Interviewer: The target is the flagellar protein FlgN from Burkholderiaceae: MTRGEAVKRLIMNLRGDLARYEAFGDLLEKQLLAALSHDGVEMSRINAEVLVLAETLSVNLKARRVLAASIVGGDGPATIGDVLAKLSAAPREVLSRESQRFAECVERCKRLNERNAELIVSQQEILQRVFQKGDDLYAPN

The starting binder is: MREERERLINEIRLRLYRVRLAYFDLQYIAAKIIKKAMSFFDPDDDDDDEPDIEELARQLRRGERELREQLRELRELAEELEE

Predicted starting complex, target first:
């Protein structure tokens, strides 16, 4: 595979996953709403979609790493910065723009996932305190 | 009676706990994918733990039917408690 072919594939990989991370963020928004409303059917549907995306994104991440390593030519893991340093101005600008769009979308997903984890934990702690106050309903034996 | 009501409540709590664990497993997979994606842009975000996300996702997907069944049973138990 030539470097030019690897760069084209990397750009297409990032564009495809940009759309997938946008969908992922939308699912994370819906996940929070379902969790707060105790909507188990909706939560099950969202979970199934998230798991399909997770599998696809993991496969695409592995492919992206192979492409990046091929472009850089070293033995270690290659970052986008390493890849950009190998390119002439025109392909560098295209890849830089696409990678920035991708990074912003991934960062959105990070914020949403962290928010959801915090709120779900807080909700469960509130429920535990409520059940602890009514300890005679909890006590086995 | 009181003993049966306590048994139903405890079963509801157990199923809620299992549902919560499944949701935390999902959030863990999401966090790992996000962290690995971020490591391409900033080597300081390197993920030193490399779980097999594809296998974890497949395991959780196979358990989806069981989670769905537990949620259905939870609803039935809650309705019985309200009688």
């Amino acid at each position: 595979m030539t470097r030019g072919e690897a760069v084209k594939r990397l750009i297409m990989n990032l564009r495809g996953d940009l759309a997938r991370y946008e969908a992922f963020g939308d699912l994370l928004e819906k996940q929070l709403l379902a969790a707060l409303s105790h909507d188990g059917v909706e939560m099950s549907r969202i979970n199934a979609e998230v798991l399909v995306l997770a599998e696809t994104l993991s496969v695409n991440l592995k492919a992206r790493r192979v492409l990046a390593a091929s472009i850089v030519g070293g033995d270690g893991p290659a970052t986008i910065g390493d890849v950009l340093a190998k390119l002439s101005a025109a392909p560098r600008e295209v890849l830089s723009r696409e990678s920035q769009r991708f990074a912003e979308c991934v960062e959105r997903c990070k914020r949403l996932n962290e928010r959801n984890a915090e709120l779900i934990v807080s909700q469960q702690e509130i429920l535990q305190r409520v059940f602890q106050k009514g300890d005679d309903l909890y006590a086995p034996n | 009676m009181r003993e049966e009501r306590e048994r139903l409540i405890n079963e509801i709590r157990l199923r809620l706990y299992r549902v919560r664990l499944a949701y935390f497993d999902l959030q863990y997979i999401a966090a790992k994918i996000i962290k690995k994606a971020m490591s391409f842009f900033d080597p300081d975000d390197d993920d030193d733990d490399e779980p097999d996300i594809e296998e974890l996702a497949r395991q959780l997907r196979r358990g989806e039917r069981e989670l769905r069944e537990q949620l259905r049973e939870l609803r039935e138990l809650a309705e019985e408690l309200e009688e």

How does it sit?

Designer: These structures and every shift in binding come from computation, with nothing measured. The binder lays two helices against a helical target. The first supplies hydrophobic side chains such as Leu26, Ile33, Ile34 and Phe41. The second forms salt bridges from Glu54 to target Lys62, and from Arg58 and Arg61 to target Glu55.

Interviewer: With that as the baseline, what does Arg13Trp/Gln27Tyr/Ala37Leu do?

Designer: It is predicted to be very damaging. In the baseline, Gln27 hydrogen-bonds to target Gln31 and Asn113, while Arg13 touches target Phe131 and Ala37 touches target Val106. No reliable pose emerges afterward, so crowding by larger side chains is only a guess.

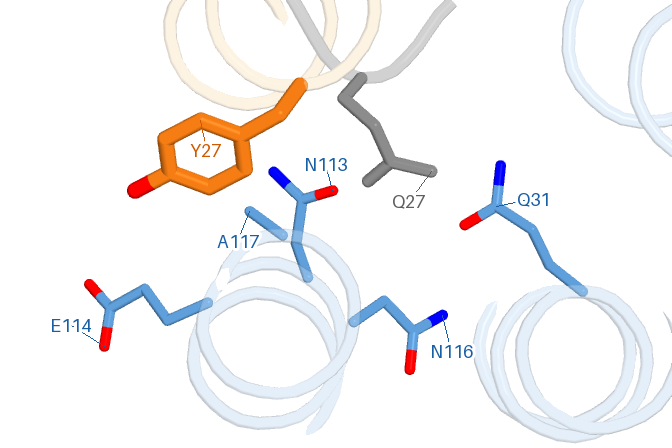
Gln27Tyr near target Gln31 and Asn113, with the old side chain gray, the new one orange and target residues blue. Dashes in these pictures mark polar contacts in a single prediction; some don't hold up in repeat predictions, and the text doesn't count them.

Interviewer: And Glu6Met/Arg13Val/Arg20Leu?

Designer: The calculation disfavors it. Val13 keeps target Phe131, Met6 finds target Tyr138, and Leu20 adds target Leu127 to Gln124. The binder shifts, but these contacts don't explain the loss.

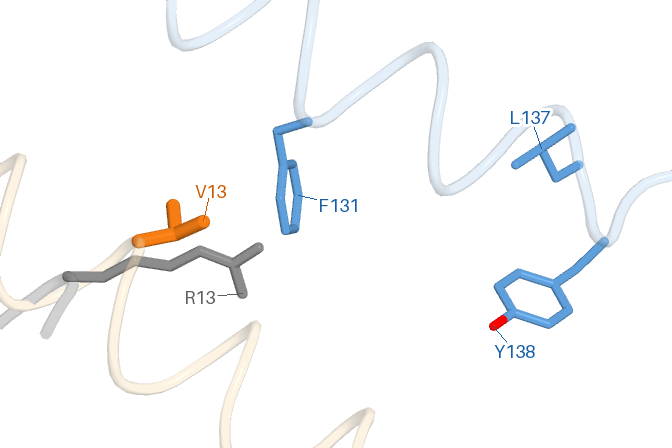
Arg13Val near target Phe131, Leu137 and Tyr138.

Interviewer: What about Leu26Lys/Phe40Ser/Arg61Gln?

Designer: That is expected to hurt. Lys26 trades packing against target Asn47, Val50 and Leu51 for a hydrogen bond to target Ser44. Ser40 loses the backbone bond to target Ile80, and neutral Gln61 has no salt bridge. Any of these could matter.

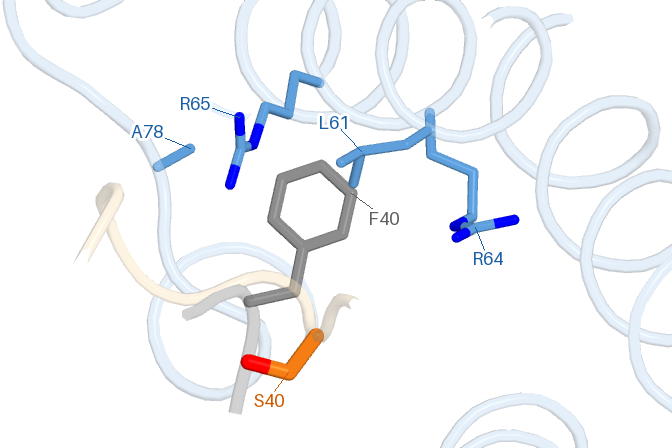
Phe40Ser near target Leu61, Arg64 and Arg65.

Interviewer: How does Tyr23Glu/Ile33Arg/Lys36Ile fare?

Designer: It is far inferior by the score, with no dependable pose. Tyr23 normally rests on target Met43, Lys36 on target Leu61, and Ile33 on target Tyr21, Ala54 and Leu57. Putting charges at 23 and 33, against such nonpolar surfaces, is plausibly costly.

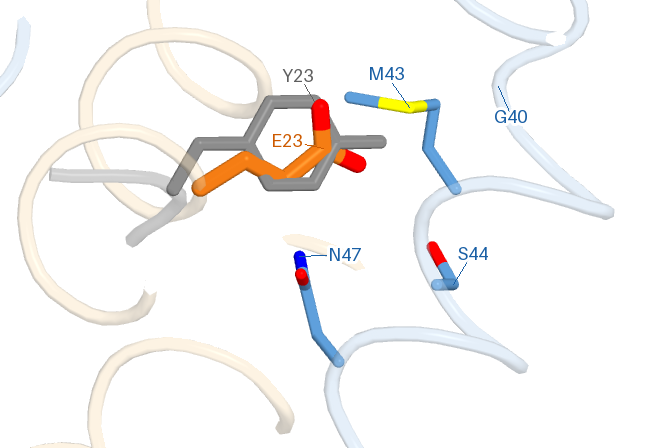
Tyr23Glu near target Met43, Ser44 and Asn47.

Interviewer: What happens with Leu26Phe/Glu64Lys?

Designer: The prediction is that it is damaging. The swaps enlarge the side chain facing target Val50 and Leu51 and reverse the charge of one that hydrogen-bonds to target Ser44. The new pose is too uncertain to show why it suffers.

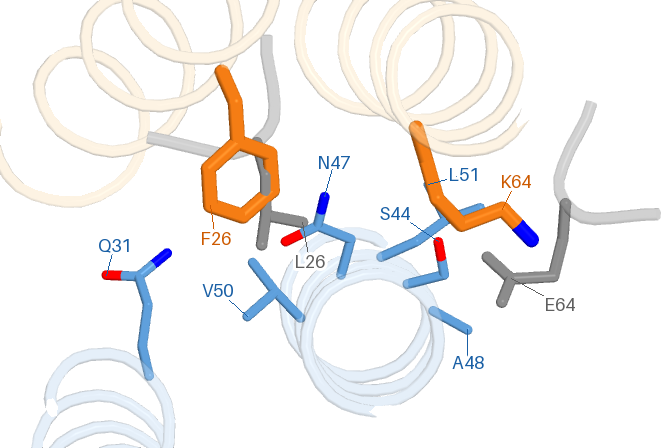
Leu26Phe/Glu64Lys near target Ser44, Asn47, Val50 and Leu51.

Interviewer: And Arg20Ser/Met38Trp/Arg61Tyr?

Designer: This round is strongly disfavored, again without a trustworthy pose. Tyr61 cannot replace arginine's salt bridge, Ser20 has less reach toward target Gln124, and Trp38 may be too bulky beside target Val106.

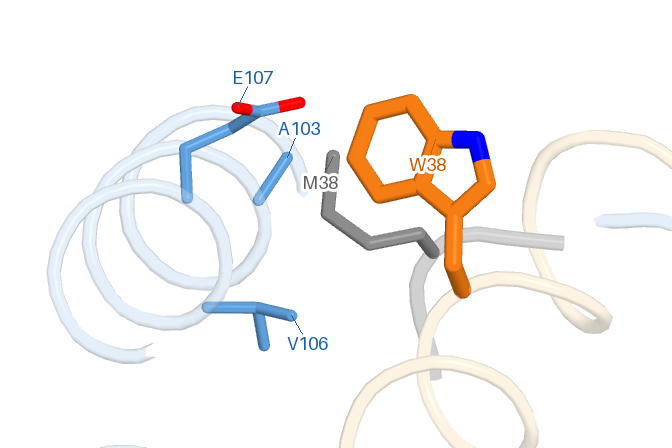
Met38Trp near target Ala103, Val106 and Glu107.

Interviewer: What does Phe41Asp/Glu64Gln do?

Designer: It is expected to hurt. Phe41 nestles among target Ile80, Ser99, Phe102 and Ala103, whereas Asp41 only grazes Ile80. Gln64 moves from target Ser44 to Asn47 as the binder shifts. A small, charged side chain seems ill suited to the largely nonpolar pocket at 41.

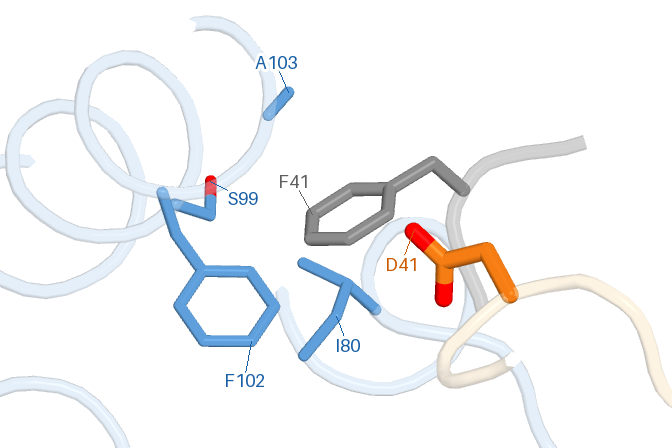
Phe41Asp near target Ile80, Ser99, Phe102 and Ala103.

Interviewer: How about Tyr23Ile/Leu26Phe/Glu64Ala?

Designer: It is predicted to be tolerated, about level with the baseline, which stays. Ile23 keeps target Met43 and adds Ile120. Phe26 leaves target Leu51 but reaches Leu28, Gln31 and Ile46, and Ala64 touches target Asn47. So a ring can fit at 26, and the bond to target Ser44 looks dispensable in this combination.

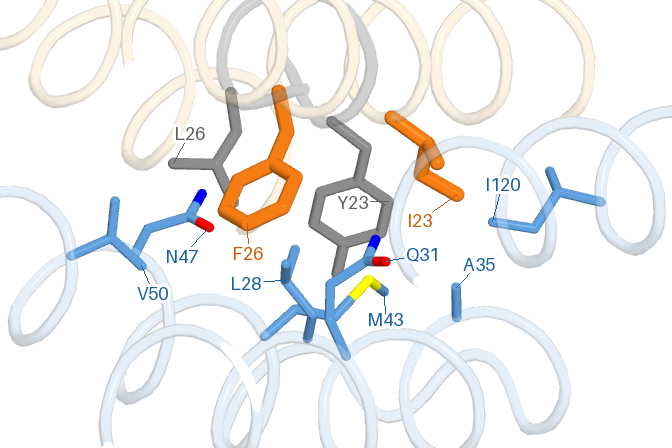
Leu26Phe and Tyr23Ile near target Leu28, Gln31, Met43 and Ile120.

Interviewer: And Glu6Arg/Phe40Leu/Glu64Ile?

Designer: By the score, it is inferior. Arg6, like the glutamate, has no lasting partner. Leu40 preserves the backbone bond to target Ile80, while Ile64 touches target Ser44 without a hydrogen bond. Elsewhere, Leu26 loses target Val50 and Ala30 loses target Phe24, but no single cause stands out.

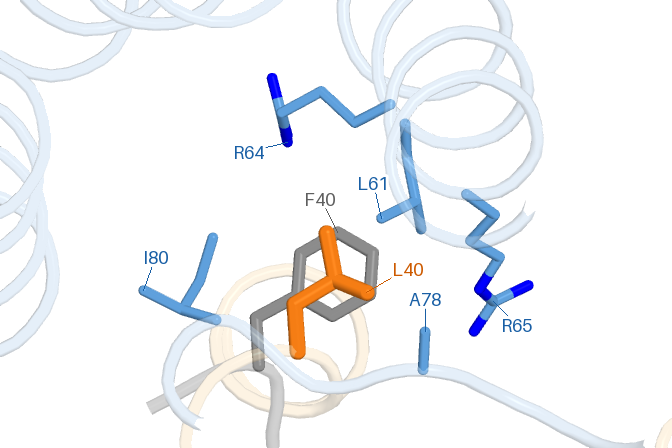
Phe40Leu near target Arg64, Arg65 and Ile80.

Interviewer: What comes of Gln27Leu/Ala57Trp/Leu71Gln?

Designer: The calculation disfavors it. Leu27 gains packing against target Asn116 and Ala117, but its nonpolar side chain cannot hydrogen-bond to target Gln31. Trp57 leans on target Glu55, while Gln71 loosens from target Gly40. The added packing may not repay what is lost.

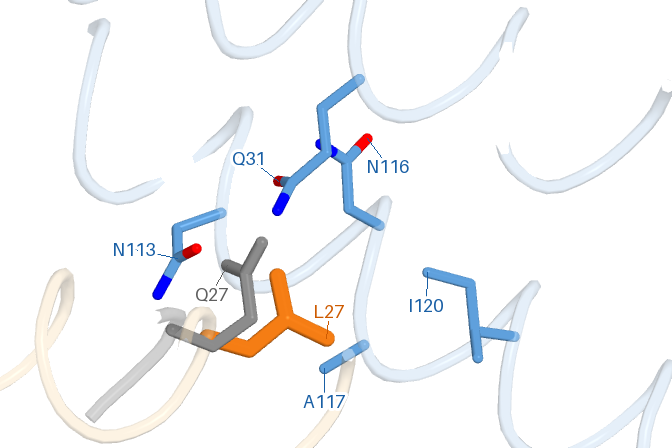
Gln27Leu near target Gln31, Asn113, Asn116 and Ala117.

Interviewer: And Ile29Val/Glu54Trp/Leu67Ser?

Designer: That is predicted to be damaging. The pose moves, and none of the new side chains holds a steady contact. Ile29 and Leu67 are marginal anyway, so I suspect losing Glu54's salt bridge and its packing against target Glu55 and Val59.

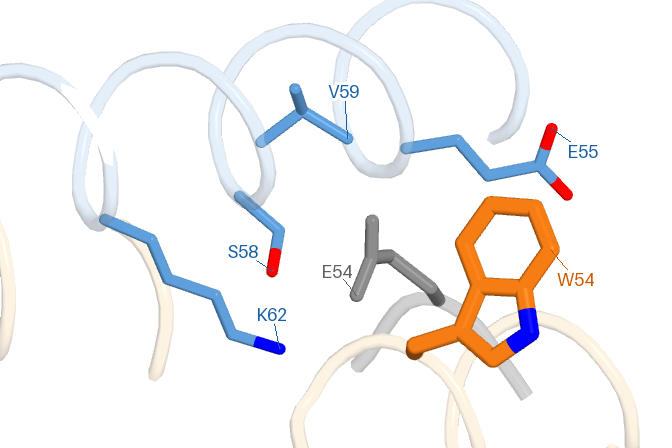
Glu54Trp near target Glu55, Val59 and Lys62.

Interviewer: What about Leu26Tyr/Glu54Asn/Arg58Tyr?

Designer: It comes out inferior by the score. Tyr26 hydrogen-bonds to target Gln31 and Asn47 but gives up Val50 and Leu51. Uncharged Asn54 and Tyr58 forfeit their salt bridges, which may outweigh the new bonds.

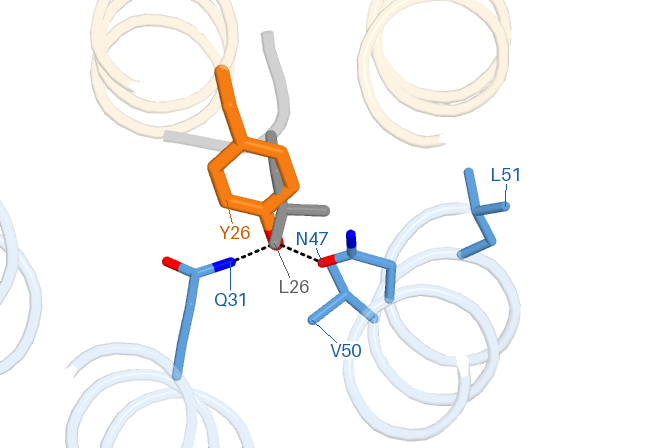
Leu26Tyr near target Gln31, Asn47, Val50 and Leu51.

Interviewer: How does Arg13Lys/Leu26Ile fare?

Designer: It is predicted to be advantageous and becomes the baseline. Lys13 touches target Tyr138 instead of Phe131, and Ile26 keeps leucine's partners. Elsewhere, Gln27 gains target Ile120, Ile29 settles against target Leu51, and Glu54 hydrogen-bonds to the backbone of target Val59. That suggests closer seating, though neither swap can take sole credit.

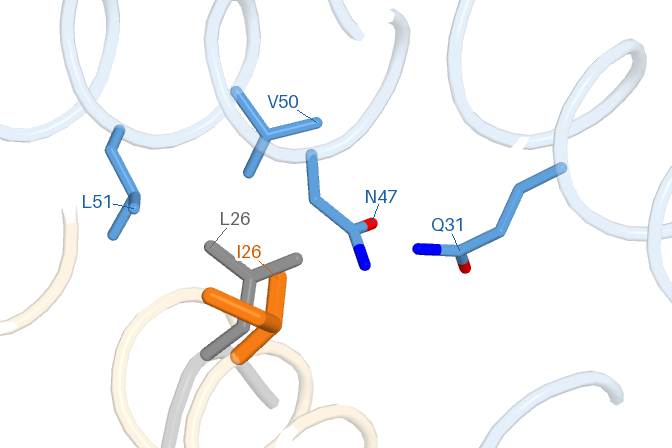
Leu26Ile near target Asn47, Val50 and Leu51.

Interviewer: From there, what does Ile9Tyr/Glu54Asp do?

Designer: It is expected to hurt badly. Tyr9 gains target Phe131, but Asp54 holds none of glutamate's contacts, and both Ile26 and Ile29 leave target Leu51. Aspartate keeps the charge but is one carbon shorter, so reach probably matters at 54.

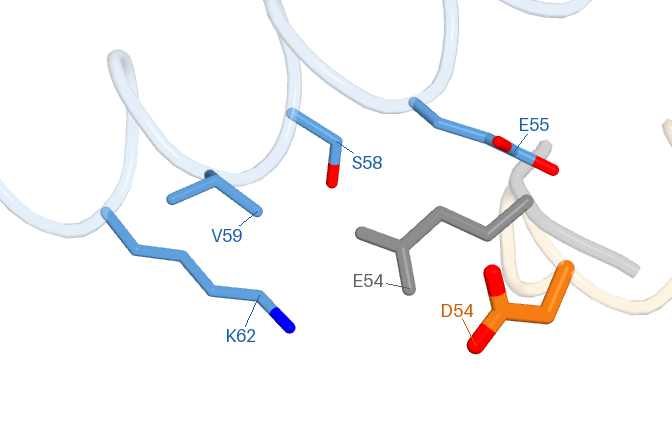
Glu54Asp near target Ser58, Val59 and Lys62.

Interviewer: And Leu21Ile/Glu54Lys/Arg61Lys?

Designer: The calculation strongly disfavors it. Position 21 has no steady partner either way. Lys54 loses its contacts, perhaps repelled by target Lys62. Lys61 retains target Leu51 but drops the bridge to Glu55, and the binder shifts.

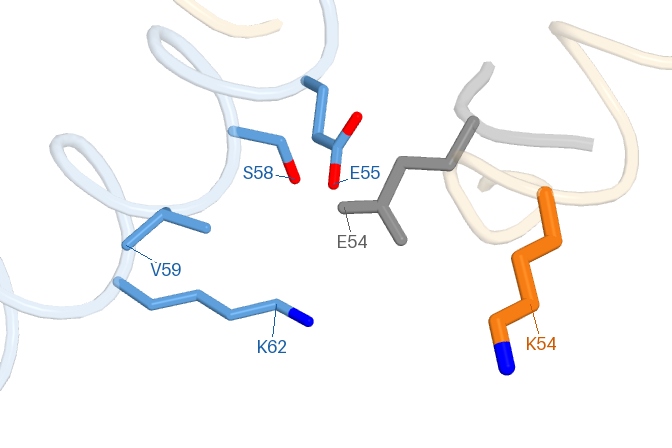
Glu54Lys near target Glu55, Val59 and Lys62.

Interviewer: What about Arg2Lys/Leu21Arg?

Designer: It is far inferior by the score. Arg2, in a loop, only brushes target Asn141, and neither Leu21 nor the replacements make steady contact. Yet Ile26 and Ile29 again lose target Leu51, and Gln27 loses target Ile120. The swapped residues' own contacts don't account for this.

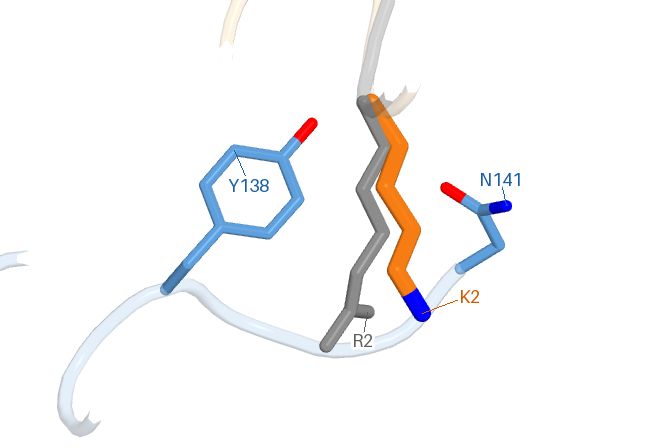
Arg2Lys near target Tyr138 and Asn141, with the old binder laid onto the new pose.

Interviewer: How does Ile9Tyr/Phe24Val/Glu64Gln do?

Designer: The calculation favors it, so all three swaps enter the baseline. Tyr9 has no lasting contact, and Val24 gives up phenylalanine's packing against target Ile120 and Val121. Gln64 hydrogen-bonds to target Asn47 in place of Ser44, a reasonable pairing of amides. The source of the gain is unclear. Ile9Tyr and Glu64Gln also appear in disfavored rounds, so their companions evidently matter.

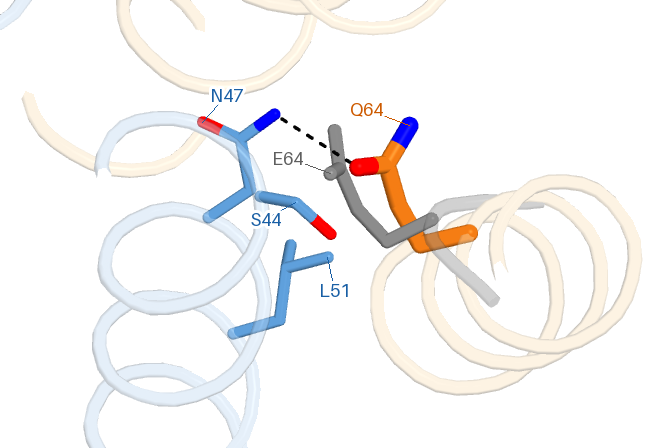
Glu64Gln near target Ser44, Asn47 and Leu51.

Interviewer: And Arg20Gln/Ile33Leu/Met38Leu?

Designer: That is expected to help, and it is carried forward. Gln20 exchanges arginine's bonds to target His38 and Gln124 for bonds to Gln123 and the Ile120 backbone, and also rests against target Leu127. Leu33 adds target Ala54 to Leu57 and Ser58. Leu38 keeps target Val106 while trading Lys110 for Glu107. An amide that both donates and accepts hydrogen bonds may suit the glutamine-rich patch facing 20, though its share isn't isolated.

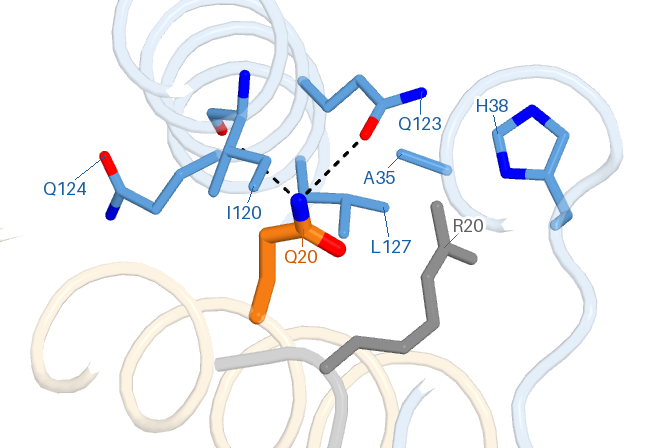
Arg20Gln near target Ile120, Gln123, Gln124 and Leu127.

Interviewer: What happens with Lys36Ile/Phe41Trp/Arg58Tyr?

Designer: It is predicted to be severely damaging. Ile36 keeps target Leu61 and removes a like charge near target Arg65, and Trp41 touches the same pocket as phenylalanine. But Tyr58 loses the bridge to target Glu55, the binder shifts, and Ile26 leaves target Val50 and Leu51. The larger ring or the missing bridge could be responsible.

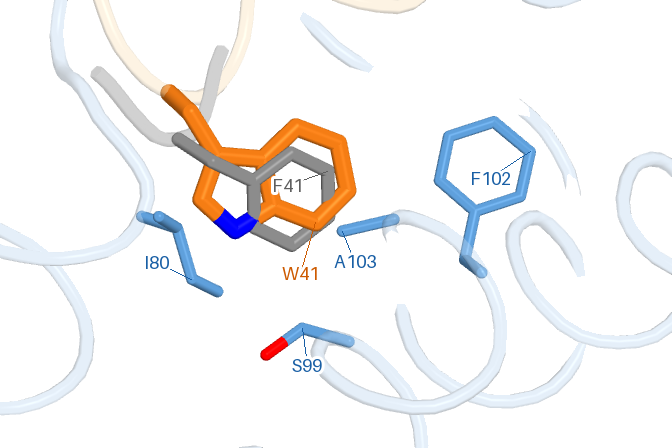
Phe41Trp near target Ile80, Ser99, Phe102 and Ala103.

Interviewer: Which design is best overall?

Designer: The one carrying Ile9Tyr/Arg13Lys/Arg20Gln/Phe24Val/Leu26Ile/Ile33Leu/Met38Leu/Glu64Gln. It is far superior to the start by the score, with a confidently predicted interface.

Its sequence is: MREERERLYNEIKLRLYRVQLAYVDIQYIAAKLIKKALSFFDPDDDDDDEPDIEELARQLRRGQRELREQLRELRELAEELEE

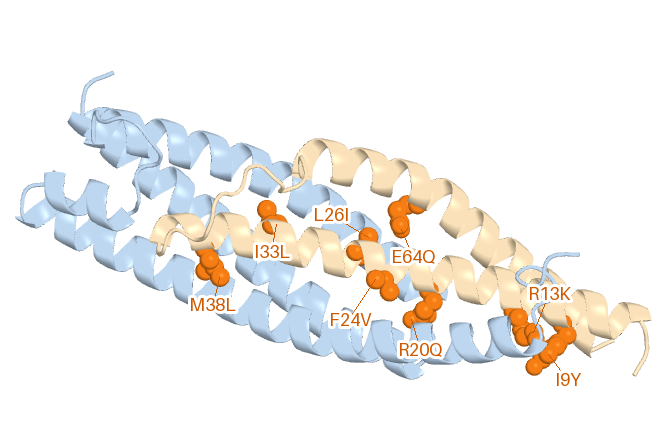
The final complex, with the target pale blue, the binder pale orange and side chains that differ from the start as orange spheres.

Interviewer: So what does this target want from a binder?

Designer: The predictions favor a hydrophobic strip on the first helix: Ile26 and Ile29 against target Leu51, Leu33 against target Leu57, Ile34 against target Phe24, and Leu38 against target Val106. Phe41 fills the pocket at target Ile80 and Phe102, with Phe40 bonding backbone to backbone beside it. Glutamines at 20 and 27 supply hydrogen bonds to target Gln123, Gln31 and Asn113.

On the second helix, they favor a full-length glutamate at 54 for target Lys62 and arginines at 58 and 61 for target Glu55. Every round that replaces one of those is disfavored, as are those placing charge at 26, 33 or 41, or tryptophan at 38 or 41. Because the swaps come in groups, these are patterns rather than isolated effects, but the calculation leans toward keeping the salt bridges and avoiding charge in the hydrophobic strip.